Designing a minibinder for a SecB-like chaperone

A glutamate stands on a strand of the target, a SecB-like chaperone from Propionibacteriaceae, between two phenylalanines and near a patch of methionine, valine and leucine side chains. Our 68-residue minibinder starts with a short strand beside it and a helix across the patch. All structures and binding changes here come from prediction, not experiment.

Target, possibly a single domain: MSEMDLRMKAARVAGQADLRDIRTAALHAEVDFPPQPGSNLGYDLDSNFEFALPQDEGDLTVVMGQYTASLSVKEGDEKKEFARLGFTLMALYEVGTPQGDAFSHEELEAFVRTSGQFALYPYARETMSMLTTRLGVPNLTLPVLRVALDKDEVQRALD

Starting binder: MLRLVRSPNGESSALARIWAARYLLEATRSSARKRELREALREIVEELRDSDDPEIRQQVRNSIAFLQ

Here is the predicted structure of the unmutated complex.
């Protein structure tokens, strides 16, 4: 299947999808020590997604995104972790069917692996910002989506 | 029924299976589909009943109310 075919399948579903709800299933944060003022800070973000797809006449689809971050102080070539953050978001989609026919499994999978999971990113950005603010550490604002996600995951979703 | 599909670099988590089933039970309006989802959740709960993970055990316990 070509990359264009994947994009077309995902777009067909996205045009009929309604995001009905987003909720947080789990949230955690720990700070080992506060960084010194003026410290050189960095982070490592990891994400993992799971999808619940209907097999028959169902029209509800769930996208679950687990996001974890390790916050570190950089000293030369070394990093020392000072905090760990994590949360799981769930999105509920109602997917309409054009002309009464159900979308194929391939179409639904194309959607959830692209537009469906990427819709969580603004909520993940806000959650991360809220957590860092609440912990009293420098505010972490997630960058543009491509930088925030594993390159291999984005590429496979496009394949 | 319910098919859990995972991103390539991870395995399905026990918590994701529980959370998805409960979320769908809450959202689904069809009585027939609710019965199917309850059966799926029951199977998941039985599979995970004796998990070593305290958080999974807690979510198994919390799921009993959904299995009416």
């Amino acid at each position: 299947m070509s990359e264009m075919d994947l994009r077309m399948k995902a777009a067909r579903v996205a045009g009929q999808a309604d995001l009905r709800d987003i909720r947080t299933a789990a949230l955690h944060a720990e700070v080992d020590f506060p960084p010194q003022p003026g410290s050189n800070l960095g982070y490592d973000l990891d994400s993992n997604f799971e999808f619940a797809l209907p097999q028959d006449e169902g029209d509800l689809t769930v996208v679950m995104g687990q996001y974890t971050a390790s916050l570190s102080v950089k000293e030369g070539d070394e990093k020392k972790e000072f905090a760990r953050l994590g949360f799981t978001l769930m999105a509920l989609y109602e997917v309409g069917t054009p002309q009464g026919d159900a979308f194929s499994h391939e179409e639904l999978e194309a959607f959830v692996r692209t537009s469906g999971q990427f819709a969580l990113y603004p909520y993940a950005r806000e959650t991360m910002s809220m957590l860092t603010t609440r912990l009293g550490v420098p505010n972490l604002t997630l960058p543009v989506l491509r930088v925030a996600l594993d390159k291999d995951e984005v590429q496979r979703a496009l394949d | 029924m319910l098919r859990l599909v995972r991103s390539p670099n991870g395995e399905s988590s026990a918590l994701a299976r529980i959370w998805a089933a409960r979320y769908l039970l809450e959202a689904t309006r069809s009585s027939a589909r609710k019965r199917e989802l309850r059966e799926a959740l029951r199977e998941i709960v039985e599979e995970l009943r004796d998990s070593d993970d305290p958080e999974i055990r807690q979510q198994v316990r919390n799921s009993i109310a959904f299995l009416q």

Mutations are always in the binder. Each variant is built from, and compared with, the current lead, initially the starting design.

1. Q: Leu24 packs on the target's Leu60 and Val62, while Arg33 hydrogen-bonds to its Glu57 backbone. Would methionine in place of Leu24 and tyrosine in place of Arg33 be expected to raise or lower binding? A: Lower it sharply. No reliable bound structure emerges. Flexible methionine may fit the patch less snugly, but either mutation could be responsible.

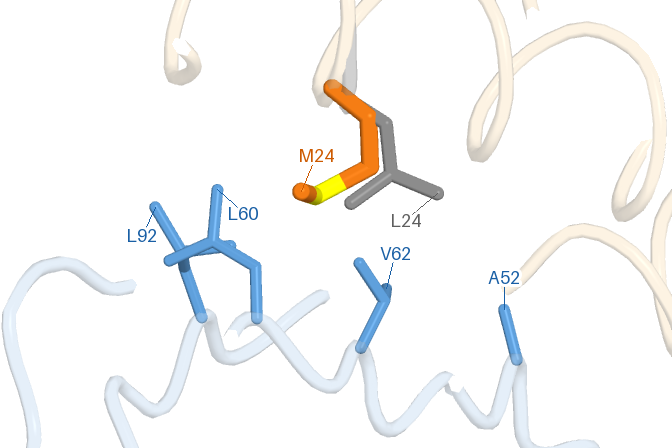
Methionine in place of Leu24, overlaid on the lead's pose near target Leu60 and Val62, with old side chains gray, new ones orange and target residues blue. Dashes in these pictures mark polar contacts in a single prediction; the text follows the consensus of the predictions, so the two can differ.

2. Q: Arg3 contacts the target's Leu53, Gln55 and His105; Ala16 and Ala20 touch its Met64. With aspartate in place of Arg3, lysine in place of Ala16 and serine in place of Ala20, should we expect improvement? A: No, expect a steep decline. The binder's placement becomes uncertain, perhaps because polar groups suit the greasy Met64 poorly.

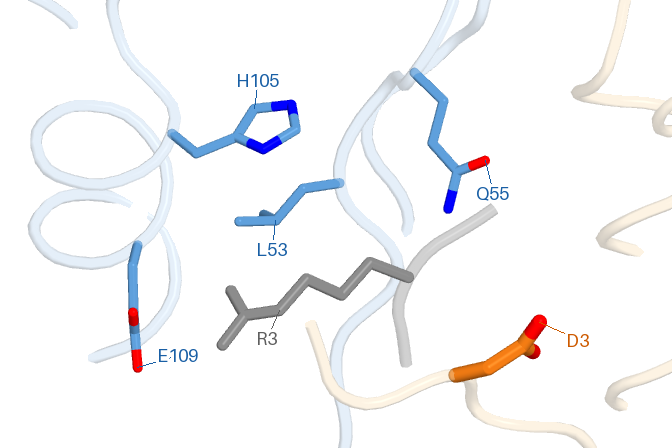
Aspartate in place of Arg3, near target Leu53, Gln55 and His105.

3. Q: Leu4 rests on the target's Ala52, and Arg33 on its Glu57. Glutamate in place of Leu4, tyrosine in place of Arg33: keep or toss? A: Toss; predicted binding is far worse, with no dependable docking. Charge may be unwelcome against Ala52, though Tyr33 is also suspect.

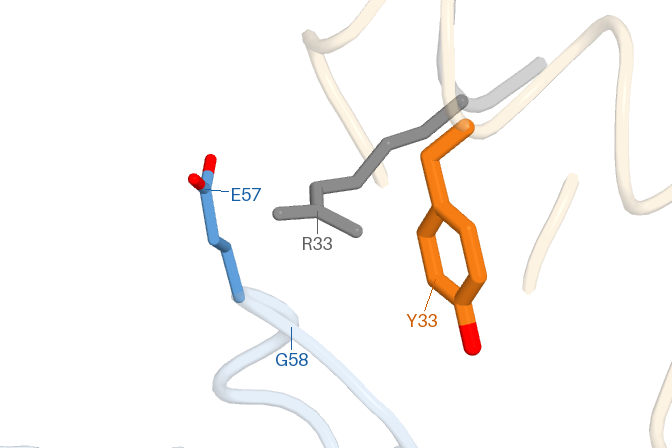
Tyrosine in place of Arg33, overlaid on the lead's pose near target Glu57 and Gly58.

4. Q: Leu4 touches the target's Ala52, Gly10 grazes its Asn48, and Tyr23 and Leu24 cover its hydrophobic patch. Would you keep or drop a variant with isoleucine in place of Leu4, leucine in place of Gly10, phenylalanine in place of Tyr23 and arginine in place of Leu24? A: Drop it; modelled binding suffers badly and the complex is uncertain. Burying arginine against the target's Leu60 and Val62 is one plausible cost.

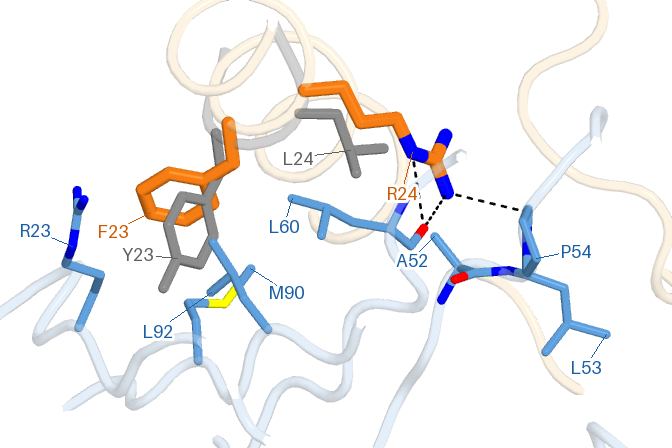
Phenylalanine in place of Tyr23 and arginine in place of Leu24, near target Leu60, Met90 and Leu92.

5. Q: Ala20 touches the target's Met64, and Leu24 its Leu60 and Val62. Do leucine in place of Ala20 and valine in place of Leu24 weaken or strengthen the predicted association? A: They weaken it greatly, leaving no convincing complex. Both are hydrophobic, so shape may matter as much as greasiness.

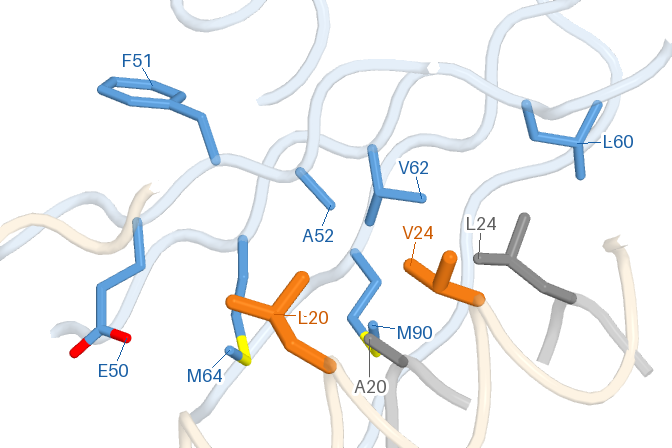
Leucine in place of Ala20 and valine in place of Leu24, near target Leu60, Val62 and Met64.

6. Q: Pro8 touches the target's Arg156, Trp19 its Ala25, Ala26, Thr88 and Met90, and Ala20 its Met64. How would you describe the impact of serine in place of Pro8, arginine in place of Trp19 and isoleucine in place of Ala20? A: Positive, the prediction says, and this becomes the current lead. Ser8 makes only glancing contact and Arg19 retains just Ala25, but Ile20 spans the target's Val62 and Met64. Fuller hydrophobic packing may help, as may a new salt bridge from Arg33 to the target's Asp59.

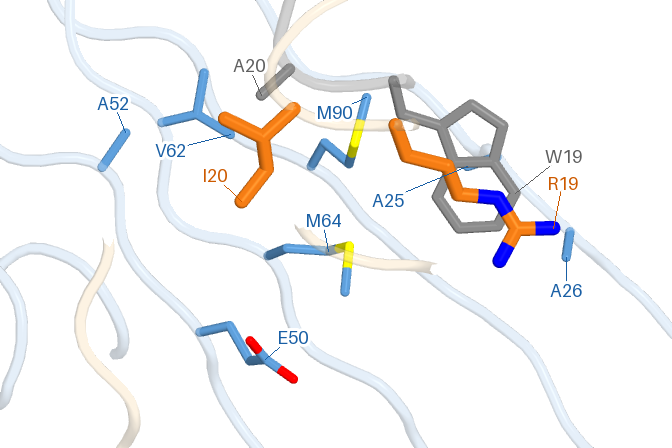
Arginine in place of Trp19 and isoleucine in place of Ala20, near target Ala25, Val62 and Met64.

7. Q: Arg19 touches the target's Ala25, and Leu24 its Leu60 and Val62. Would asparagine in place of Arg19 and tyrosine in place of Leu24 be expected to raise or lower binding? A: Lower it severely. The model cannot place the binder confidently; tyrosine may overfill the space leucine occupies.

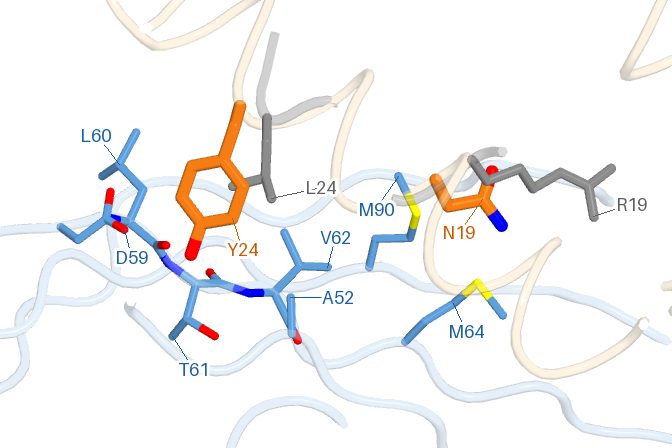
Asparagine in place of Arg19 and tyrosine in place of Leu24, overlaid on the lead's pose near target Leu60, Val62 and Met64.

8. Q: Val5 pairs backbones with the target's Phe51 and packs on its Phe51 and Leu53; Thr28 brushes its Leu60. With glycine in place of Val5 and glutamate in place of Thr28, should we expect improvement? A: Yes, improvement is expected, and both carry forward. Gly5 keeps only the backbone bond, and Glu28 still just brushes Leu60. Arg19 now reaches the target's Met90 and Ile20 its Glu50, while the Arg33 salt bridge disappears. These contacts offer no clear explanation.

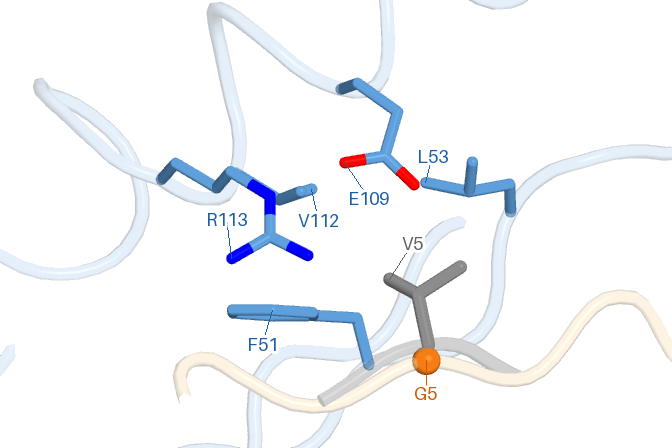
Glycine in place of Val5, near target Phe51 and Leu53.

9. Q: Arg6 packs on the target's Glu50, its backbone bonding to the target's Arg113; Leu15 has no steady partner. Asparagine in place of Arg6, glutamine in place of Leu15: keep or toss? A: Toss; predicted binding worsens. Asn6 keeps both contacts and Gln15 adds none. Despite new hydrogen bonds nearby, Ile20 leaves the target's Met64, which may be the cost.

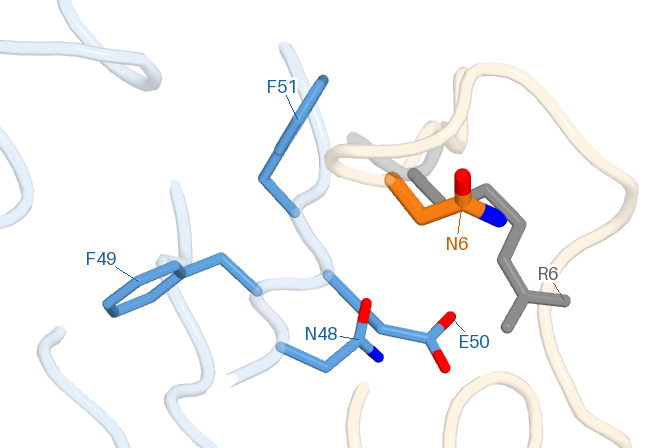
Asparagine in place of Arg6, near target Phe49 and Glu50.

10. Q: Tyr23 hydrogen-bonds to the target's Asp21 and packs on its Arg23, Val62, Met90 and Leu92; Ala27 also touches Leu92. Would you keep or drop arginine in place of Tyr23 with serine in place of Ala27? A: Drop it; computed binding falls steeply, with no trustworthy arrangement. Both bring polarity to a greasy surface, and the new arginine could repel the target's Arg23.

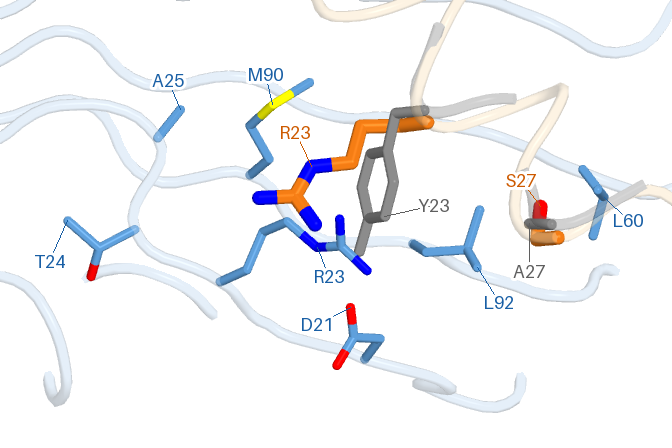
Arginine in place of Tyr23 and serine in place of Ala27, overlaid on the lead's pose near target Asp21, Arg23 and Leu92.

11. Q: Arg6 and Ala16 both touch the target's Glu50, and Ala16 also its Met64. Do serine in place of Arg6 and glycine in place of Ala16 weaken or strengthen the predicted association? A: They strengthen it, giving the new current lead. Ser6 keeps the backbone bond to the target's Arg113 and adds a hydrogen bond to its Phe49 backbone, while Gly16 makes only light contact. Smaller residues may let the binder sit closer.

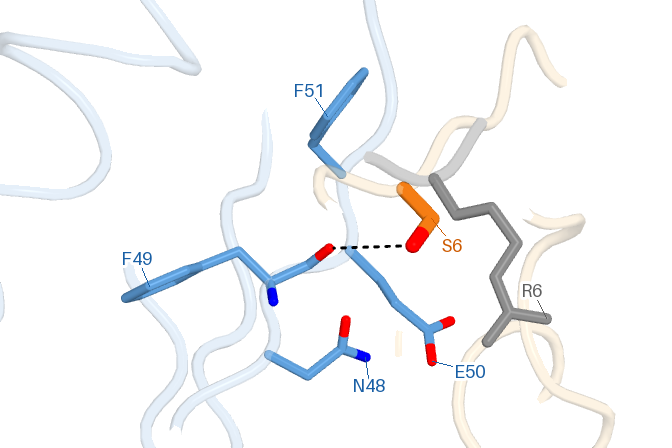
Serine in place of Arg6, near target Phe49 and Glu50.

12. Q: In the current lead, Glu28 rests on the target's Leu60 near its like-charged Asp59, and Arg33 on its Gly58. What is the impact of arginine in place of Glu28 and isoleucine in place of Arg33? A: Strongly negative, most likely, with no credible complex predicted. Relieving the repulsion is apparently not enough; losing Arg33's charge beside this acidic target loop may hurt.

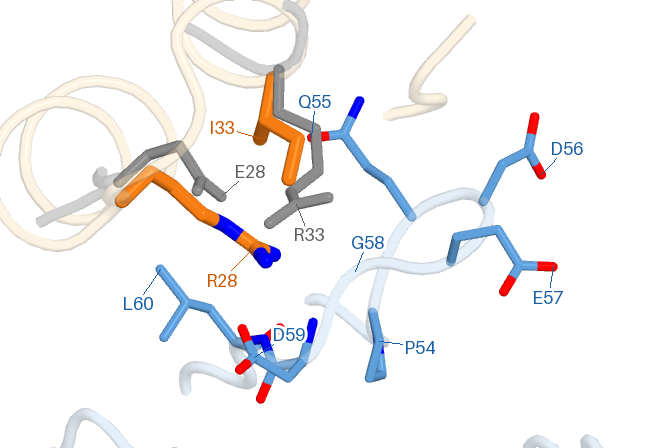
Arginine in place of Glu28 and isoleucine in place of Arg33, overlaid on the lead's pose near target Gly58, Asp59 and Leu60.

13. Q: Met1 grazes the target's Gln55, Ser7 bonds to its Phe49 and Arg113, Ser12 grazes its Glu50, and Leu25 has no steady partner. Would aspartate in place of Met1, alanine in place of both Ser7 and Ser12, and isoleucine in place of Leu25 be expected to raise or lower binding? A: Raise it, so all carry forward. Asp1's backbone bonds to Gln55, Ala7 keeps its backbone bonds, Ala12 packs on Glu50, and Ile25 stays uninvolved. A snugger fit along the target's strand is plausible, though no mutation is tested alone.

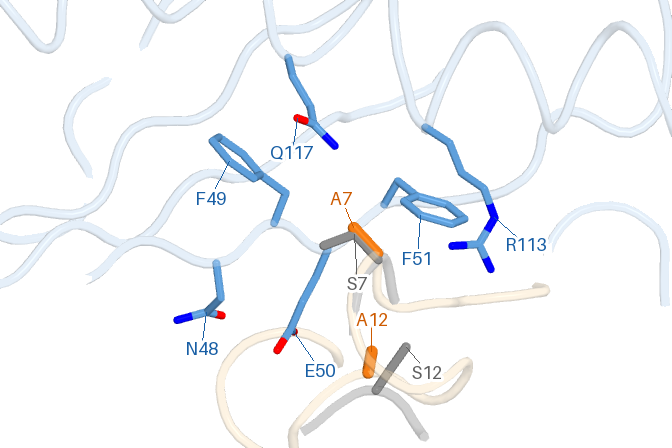
Alanine in place of Ser7 and Ser12, near target Phe49, Glu50 and Arg113.

14. Q: Leu4 touches the target's Ala52, Tyr23 bonds to its Asp21, and Arg33 skims its Gln55. With valine in place of Leu4, phenylalanine in place of Tyr23 and glutamine in place of Arg33, should we expect improvement? A: No, expect a decline. Phe23 keeps the packing without the hydrogen bond, and Gln33 makes little contact. Val4 loses Ala52 and Arg3 releases the target's Leu53, suggesting a loosened strand.

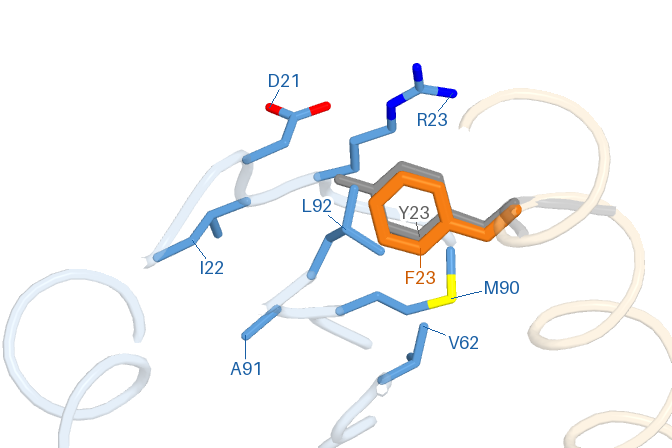
Phenylalanine in place of Tyr23, near target Asp21, Met90 and Leu92.

15. Q: Leu4 touches the target's Ala52, Gly10 has no steady partner, Arg17 grazes its Glu50, and Arg19 now packs on its Met64. Glutamine in place of Leu4, threonine in place of Gly10, leucine in place of Arg17, histidine in place of Arg19: keep or toss? A: Toss; predicted binding is much worse and the docking unreliable. Losing Leu4's hydrophobic contact is one possible cause.

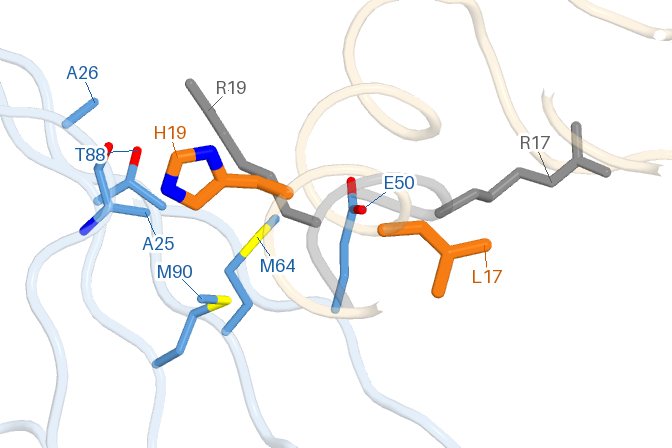
Leucine in place of Arg17 and histidine in place of Arg19, overlaid on the lead's pose near target Glu50 and Met64.

16. Q: Ser6's backbone bonds to the target's Arg113, while Tyr23 covers the patch and bonds to its Asp21. Would you keep or drop alanine in place of Ser6 with methionine in place of Tyr23? A: Either way; modelled binding is about the same, and the current lead stays. Ala6 retains the backbone bond and Met23 packs on the same residues, suggesting that coverage matters more than tyrosine's hydroxyl.

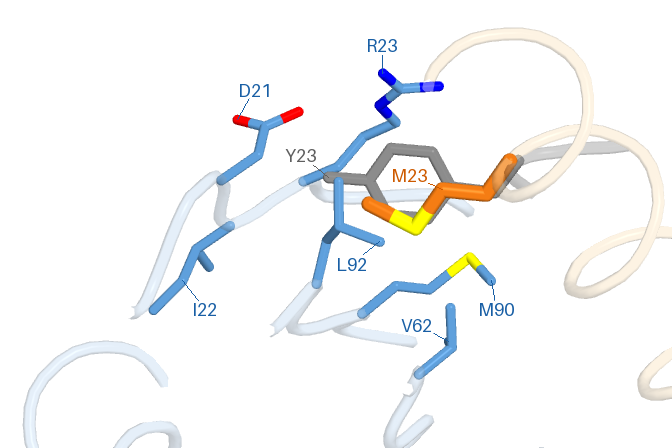
Methionine in place of Tyr23, near target Asp21, Val62, Met90 and Leu92.

17. Q: Ser6 and Ala7 bond to the target's Arg113, Ala7 also holds its Phe49, Ala12 touches its Glu50, and Arg29 lies near its Arg20. Do asparagine in place of Ser6, serine in place of Ala7, glutamate in place of Ala12 and isoleucine in place of Arg29 weaken or strengthen the predicted association? A: They weaken it greatly. Asn6 gains contact with Glu50 and Ile29 removes a like-charge pairing, but Ser7 keeps only its backbone bond with Phe49. Glu12 scarcely meets Glu50, which may repel it.

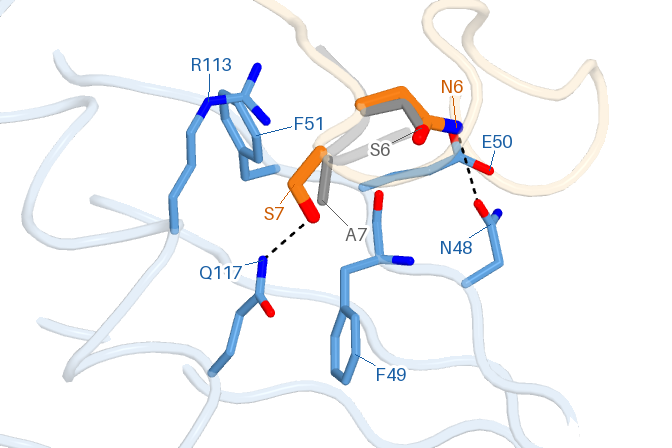
Asparagine in place of Ser6 and serine in place of Ala7, near target Phe49, Glu50 and Arg113.

The best design is variant 13, which also carries the mutations of variants 6, 8 and 11. It is predicted to bind far better than the start, with a confidently modelled interface.

Final binder: DLRLGSASNGEASALGRIRIARYLIEAERSSARKRELREALREIVEELRDSDDPEIRQQVRNSIAFLQ

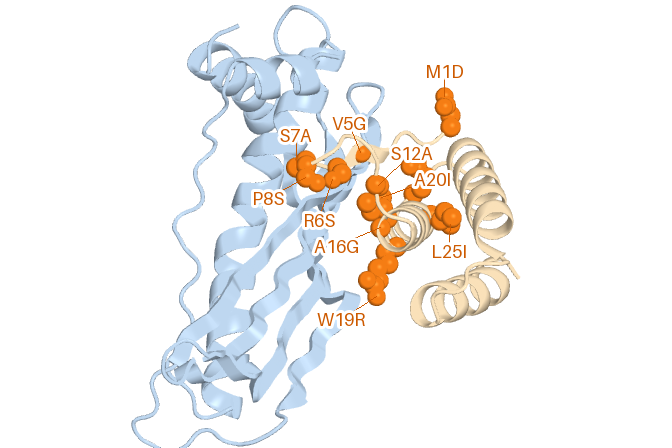
The final complex, with the target pale blue, the binder pale orange and side chains that differ from the start as orange spheres.

What does this target want? The predictions favor backbone pairing of binder positions 3, 5 and 7 with the target's Leu53, Phe51 and Phe49, supported by backbone bonds to its Arg113 and Ser13's hydrogen bonds to its Glu50. They favor small residues at binder positions 5, 6, 7, 12 and 16, and Leu4 against the target's Ala52.

On the binder's helix, they favor Ile20 over the target's Val62 and Met64, Leu24 over its Leu60 and Val62, and tyrosine or methionine at position 23 over its Met90 and Leu92. Ala27 extends that cover, and Glu26 forms a salt bridge with the target's Arg23.

They argue against charge on the hydrophobic patch, an acidic side chain at binder position 12, and replacing Leu4, Leu24 or Arg33. Because every variant combines mutations, each preference remains an inference.